Designing a minibinder against UPF0102 protein HY044_01295

The target is UPF0102 protein HY044_01295, from the Patescibacteria group.

Target sequence: MKQENKLKGSKGENIARVYLQNKGYKIIDQNFENKFGELDLIMSKENTLIFIEVKLKTGDDFGSPEEMINSHKLRQIQNTGVSYLQKFPEIDNLYAQKQIDAVCIVLGPKGKVIRINHYENITF

Starting binder: MITVKVEIEGVEFRLRFSEELLGIEDIDVALVEIESEKDTGITLTALEIYNLPDPNPNEMFIIFVDYIDEDGEEEYADQLVYKEDQ

A model of the two together, with the target as the first chain:
Amino acid sequence: MKQENKLKGSKGENIARVYLQNKGYKIIDQNFENKFGELDLIMSKENTLIFIEVKLKTGDDFGSPEEMINSHKLRQIQNTGVSYLQKFPEIDNLYAQKQIDAVCIVLGPKGKVIRINHYENITF
Amino acid sequence: MITVKVEIEGVEFRLRFSEELLGIEDIDVALVEIESEKDTGITLTALEIYNLPDPNPNEMFIIFVDYIDEDGEEEYADQLVYKEDQ
Repeated sequence: MKQENKLKGSKGENIARVYLQNKGYKIIDQNFENKFGELDLIMSKENTLIFIEVKLKTGDDFGSPEEMINSHKLRQIQNTGVSYLQKFPEIDNLYAQKQIDAVCIVLGPKGKVIRINHYENITF
Repeated sequence: MITVKVEIEGVEFRLRFSEELLGIEDIDVALVEIESEKDTGITLTALEIYNLPDPNPNEMFIIFVDYIDEDGEEEYADQLVYKEDQ
């Protein structure tokens, strides 16, 4: 079965997308950008639309949400997400709940994936 | 050595590769043993392979494949696969 053309994205975004697809998430959009900001991945699961920020790290770093996304970045994602829903009201209508998640991917020195941390529904 | 099966355009390919190739972008396919169950005219041209750490880093892999299809067009696929018992 042919796959769709390769989605553009960084290494981390592609790893996160496939990782989440295997957990039942469906891809809606990737690398959305407008004058308000950027959204790395937009996915859904059941009734929830999820804006996902992806961070790829090398080494044995922490993965807490506060260390991944500061309040300024979170507000940027929130604002860009509102703009996305205004541009695509059909998507807004399909998913009753919206949330912001973060995915941190940690690589070892040789490029192996040491861990993937998924933080659901982050707020400040 | 790690062995996995991937399905590309309905054709099953068996890939056997060293764990040292994990995380390398644009793996040279000459470094990977590639077998298919039938000759379809599909040519794999590049690979990128990542382990998944949960539940076990040696059990599941994400495979990104660049290939040329039977019509000569450049194509892309990705798939999560399990290590075979080999």

All structures here are computed, so every effect on binding is a prediction rather than a measurement.

Step 1. The binder's I62 rests against the target's helical I15 and V18, and its L80 against target N22. Could I62→N with L80→R tighten the predicted hold? Result: No, a far looser hold is predicted, and the starting design remains the running best. The model cannot place this variant reliably. Polar asparagine probably suits that hydrophobic patch poorly, though arginine may share the blame.

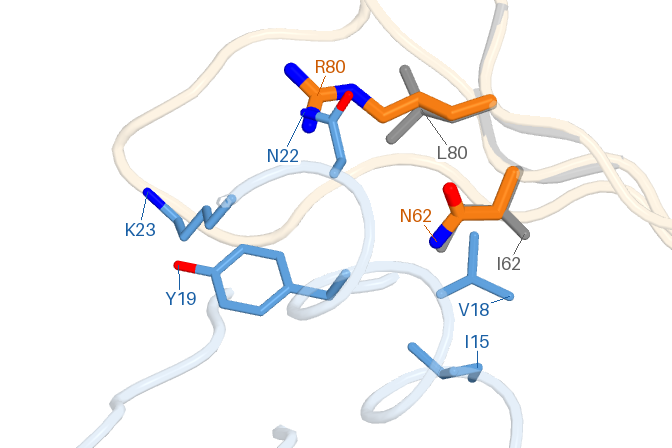
I62→N and L80→R on the earlier pose near target I15, V18 and N22, with old side chains gray, new ones orange and target residues blue. Throughout, dashed lines are the polar contacts of just the one model drawn; the discussion ignores those that don't recur across predictions.

Step 2. Is the interaction likely to be reinforced by I62→K, again facing target I15 and V18, with D69→S, where the binder makes no lasting contact? Result: No, likely undermined severely. No dependable pose emerges. Burying a charge against hydrocarbon side chains is costly, making lysine the likelier culprit.

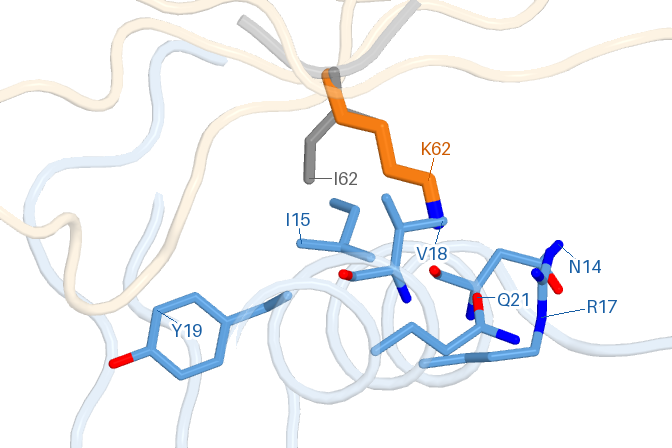
I62→K on the earlier pose, near target I15, V18 and Y19.

Step 3. Binder Y76 leans on target K6, while binder K83 has no regular partner. Is it true that Y76→Q with K83→G would leave binding unaffected? Result: No, predicted binding rises, and this becomes the running best. Q76 only grazes K6. Binder Y50 trades target V113 for L107 and G111, and binder N51 gains a backbone hydrogen bond with G111 while losing some contact with V113. This resettling may explain the gain, but neither mutation can be credited alone.

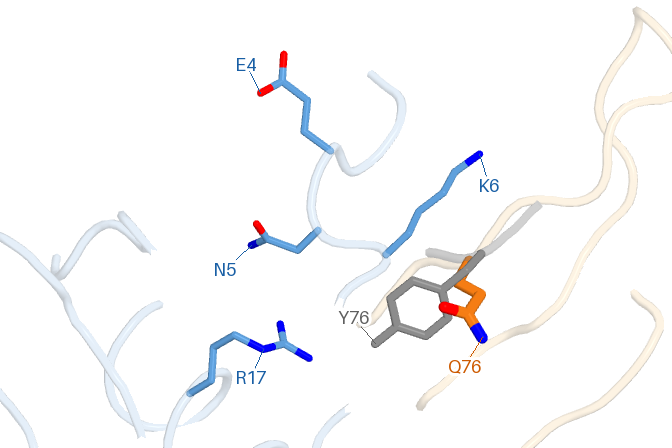
Y76→Q beside target E4, N5, K6 and R17.

Step 4. Binder L22 brushes the target loop at K110 and G111, and binder Y67 has no stable contact. Could L22→I with Y67→D give a tighter modelled hold? Result: No, a much looser one. The pose becomes uncertain, and the old contacts offer little explanation. Replacing an aromatic strand residue with aspartate, a poor strand former, might unsettle the binder's fold.

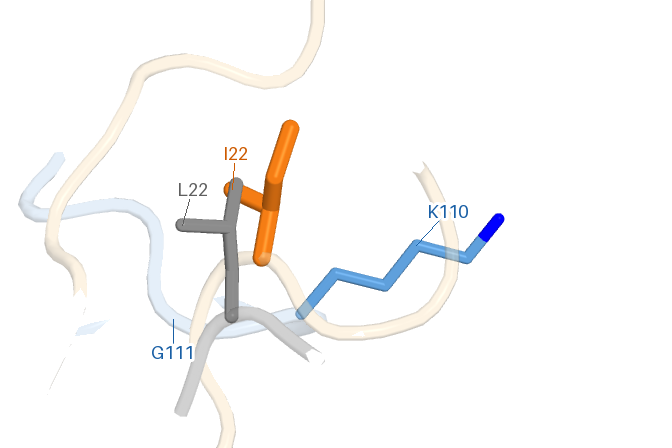
L22→I on the earlier pose, next to target K110 and G111.

Step 5. The binder's loop residue P53 sits against target V113, and its D69 skims target K2. Is the interaction likely to be reinforced by P53→I with D69→T? Result: No, likely weakened greatly. The variant finds no trustworthy placement. Proline's rigidity may shape this loop for the target strand, although D69→T could also matter.

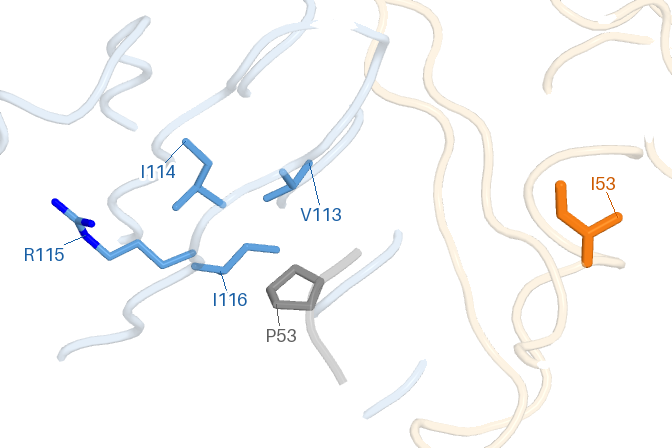
P53→I on the earlier pose, alongside target V113 through I116.

Step 6. Binder D78 forms a salt bridge with target R17 and touches V18, while binder L22 lies at the edge of target K110 and G111. Would L22→I with D78→S leave binding unaffected? Result: No, predicted binding drops sharply. I22 settles against G111, and S78 keeps only faint contact with R17 and V18. The lost salt bridge is a tempting explanation, but L22→I also appears in step 4, so the cause stays open.

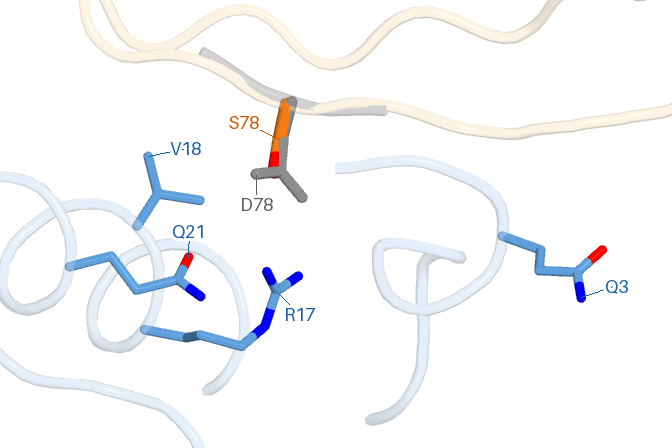
D78→S near target R17, V18 and Q21.

Step 7. Binder N51 hydrogen-bonds, backbone to backbone, with target G111 and V113, and D78 still pairs with target R17. Could N51→Q with D78→G tighten the predicted hold? Result: Yes, a tighter hold is predicted, giving a new running best. Q51 keeps both bonds, G78 hardly reaches V18, and binder I62 now also meets target Y19. The salt bridge thus appears dispensable. Glycine may let the target helix sit closer, though glutamine's share is unknown.

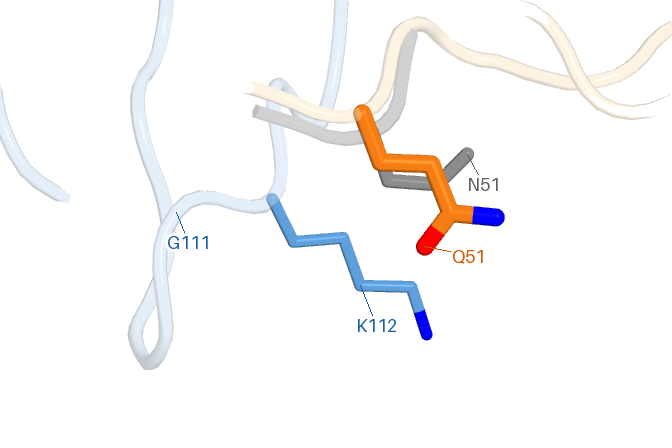
N51→Q beside target G111 and K112.

Step 8. Binder L22 still touches target K110 and G111 lightly, and binder E74 has no consistent partner. Is the interaction likely to be reinforced by L22→Y with E74→K? Result: No, likely undermined. Neither new side chain adds contact, and binder P53 loses touch with target R115. Added positive charge may be unwelcome near this lysine-rich surface, but the contacts do not settle it.

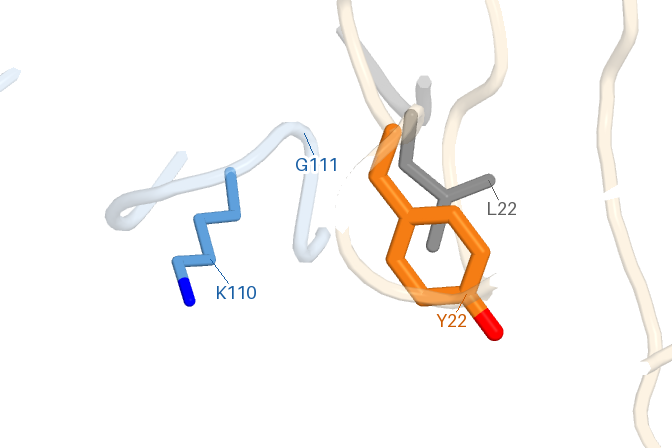
L22→Y next to target K110 and G111.

Step 9. Binder Q79 grazes target V18, and binder L80 lies against target N22. Is it true that Q79→M with L80→A would leave binding unaffected? Result: Yes, predicted binding is essentially unchanged, and the running best stands. M79 remains peripheral and A80 still reaches N22, suggesting that leucine's full bulk is unnecessary there.

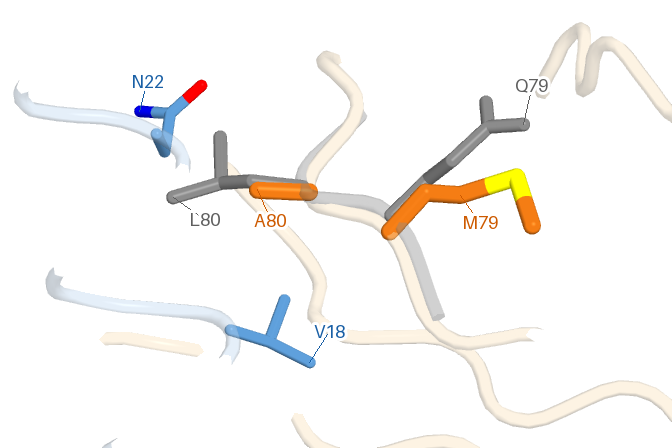
Q79→M and L80→A near target V18 and N22.

Step 10. Binder I62 now contacts target I15, V18 and Y19, whereas binder T45 has no steady contact. Could T45→Q with I62→L give a tighter modelled hold? Result: No, a looser one. L62 keeps I15 and V18 but misses Y19, and binder Y50 loses I15. Shape seems to matter here as well as hydrophobicity, although an effect of T45→Q cannot be excluded.

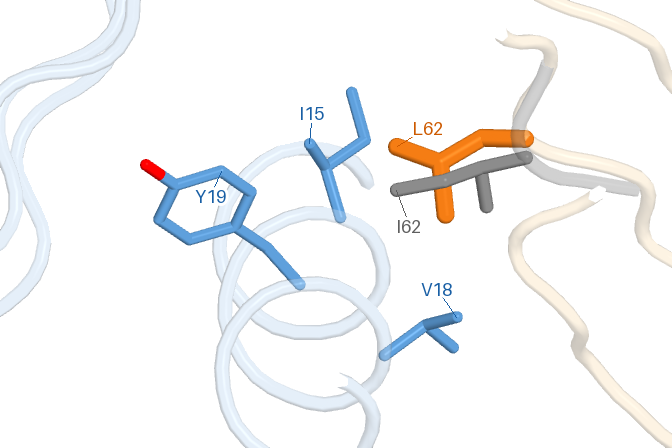
I62→L facing target I15, V18 and Y19.

Step 11. Neither D66 nor E74 of the binder engages the target consistently. Is the interaction likely to be reinforced by D66→T with E74→L? Result: No, likely left as is, so neither is kept. The replacements make no lasting contact either, which suggests that these two negative charges contribute little.

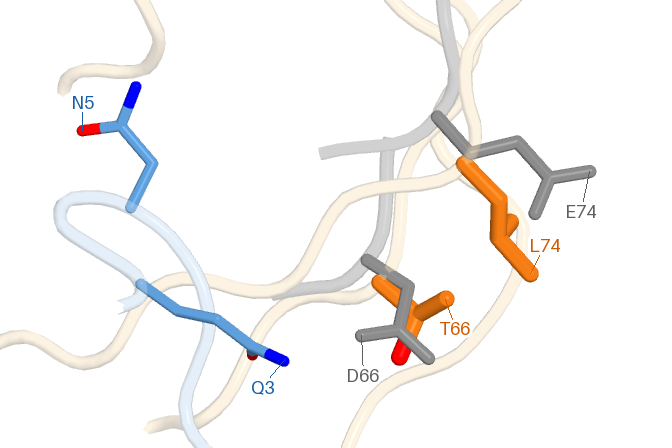
D66→T and E74→L, with target Q3 and N5.

Step 12. Binder Y50 nestles among target K11, I15, L107 and G111, while binder D66 has no regular partner. Would Y50→R with D66→N leave binding unaffected? Result: No, predicted binding falls steeply. R50 hydrogen-bonds to the G111 backbone, but gives up I15 and L107 and brings positive charge close to K11. Binder Q51 loses its bond with G111, and new contacts, including a salt bridge from binder E75 to target K6, do not compensate. Since position 66 tolerates threonine, arginine is the likelier cause.

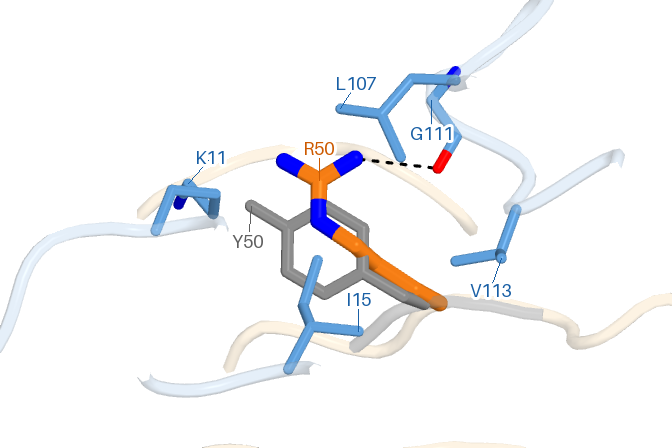
Y50→R among target K11, I15, L107, G111 and V113.

Step 13. Could L22→F, on the fringe of target K110 and G111, with L80→P, opposite target N22, tighten the predicted hold? Result: No, a far looser hold is expected. F22 stays marginal, while P80 touches both V18 and N22. Those contacts do not explain the loss, but proline lacks a backbone NH and may distort the binder's strand.

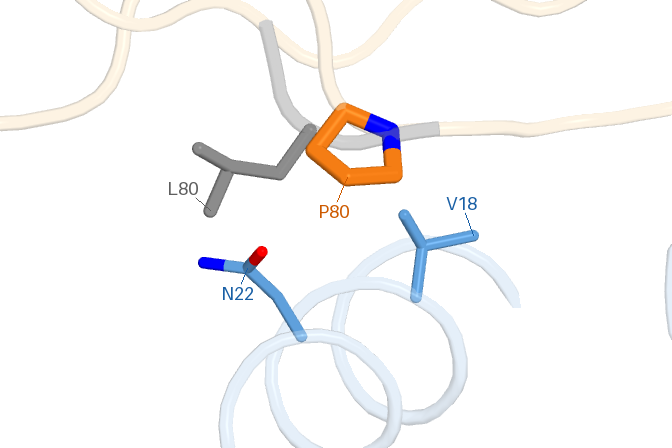
L80→P beside target V18 and N22.

Step 14. Binder D26 and D66 both lack stable target contacts. Is the interaction likely to be reinforced by D26→E with D66→E? Result: No, likely about the same, and the running best stays. Both glutamates preserve the charge and find no partner. Binder Q76 loses a contact with target L7, at little apparent cost.

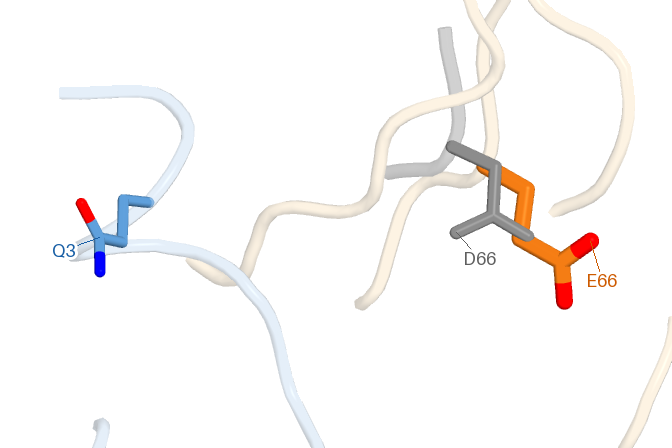
D66→E, with target Q3.

Step 15. Binder A46 and E74 likewise have no steady hold on the target. Is it true that A46→L with E74→G would leave binding unaffected? Result: No, predicted binding rises, and both mutations join the running best. Neither new residue makes lasting contact, but binder L47 now meets target N5 and L7, and binder E48 also reaches L7. The benefit seems indirect, perhaps from better seating of the target's N-terminal segment.

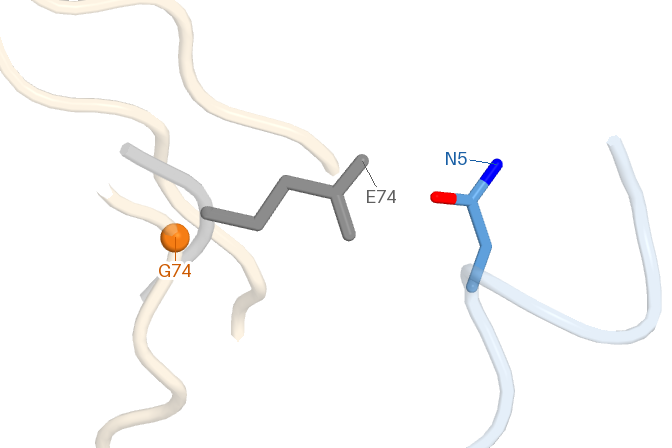
E74→G near target N5.

Step 16. Binder G78 just reaches target V18, and L80 rests against target N22. Could G78→F with L80→Q give a tighter modelled hold? Result: No, a much looser one. F78 contacts target L7, R17 and V18, and Q80 retains N22. More contact need not mean a better fit: the ring may crowd the helix, though glutamine could contribute too.

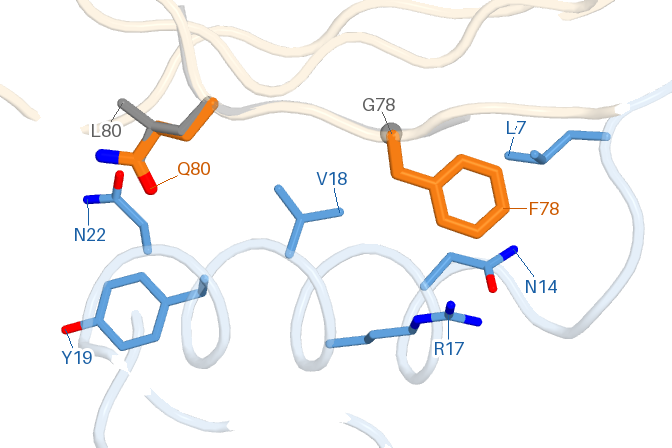
G78→F and L80→Q near target L7, R17, V18 and N22.

Step 17. Binder P53 lies against target V113 and I114. Binder Q76 touches target L7 and K8 and hydrogen-bonds to the backbone of K6 and K8. Is the interaction likely to be reinforced by P53→V with Q76→W? Result: No, likely undermined, and the pose shifts. V53 touches K112 and V113 and forms a backbone bond with V113. W76 contacts N5, K8, N14 and R17 and bonds through its backbone to N5, but glutamine's bonds disappear, as do the contacts of binder L47 and E48. The bulky ring may displace the target's N-terminal segment.

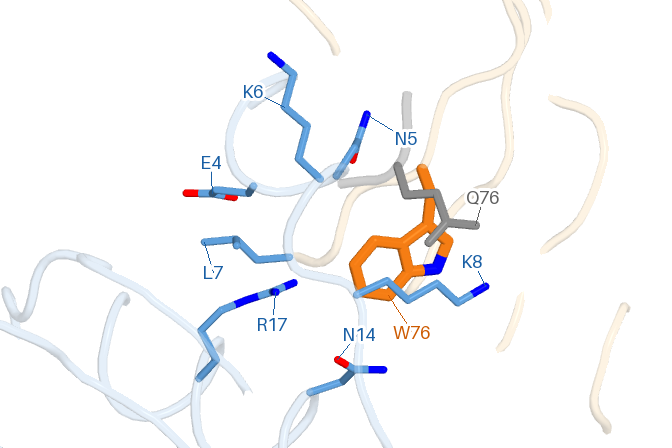
Q76→W among target N5, K6, L7, K8, N14 and R17.

The overall best comes from step 15 and carries A46→L, N51→Q, E74→G, Y76→Q, D78→G and K83→G. Its interface is modelled with confidence, and its predicted binding far exceeds the starting design's.

Final binder: MITVKVEIEGVEFRLRFSEELLGIEDIDVALVEIESEKDTGITLTLLEIYQLPDPNPNEMFIIFVDYIDEDGEGEQAGQLVYGEDQ

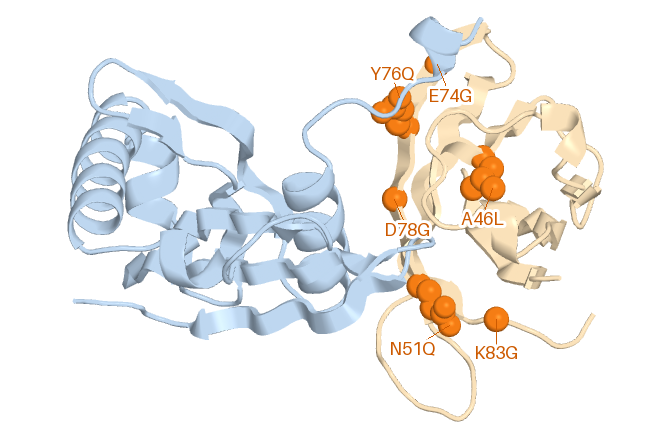
The final complex, with the target pale blue, the binder pale orange and the mutated side chains as orange spheres.

What does this target want? The predictions favor hydrophobic cover for its helix: binder I62 against I15, V18 and Y19, F64 against L7, N14, I15 and V18, and an aromatic Y50 spanning K11, I15, L107 and G111. Binder Q51 supplies backbone bonds to target G111 and V113, with L52 and a rigid P53 alongside. Binder L47, E48 and a polar Q76 hold the target's N-terminal segment around L7. At the edges, binder E25 pairs with target K11, and leucine or alanine at 80 meets target N22.

Because every mutation comes in a pair, the cautions are inferences. The predictions favor keeping glycine at binder position 78 and leucine at 22, and avoiding polar or charged residues at 62, positive charge at 50, large rings at 76 and 78, and proline at 80.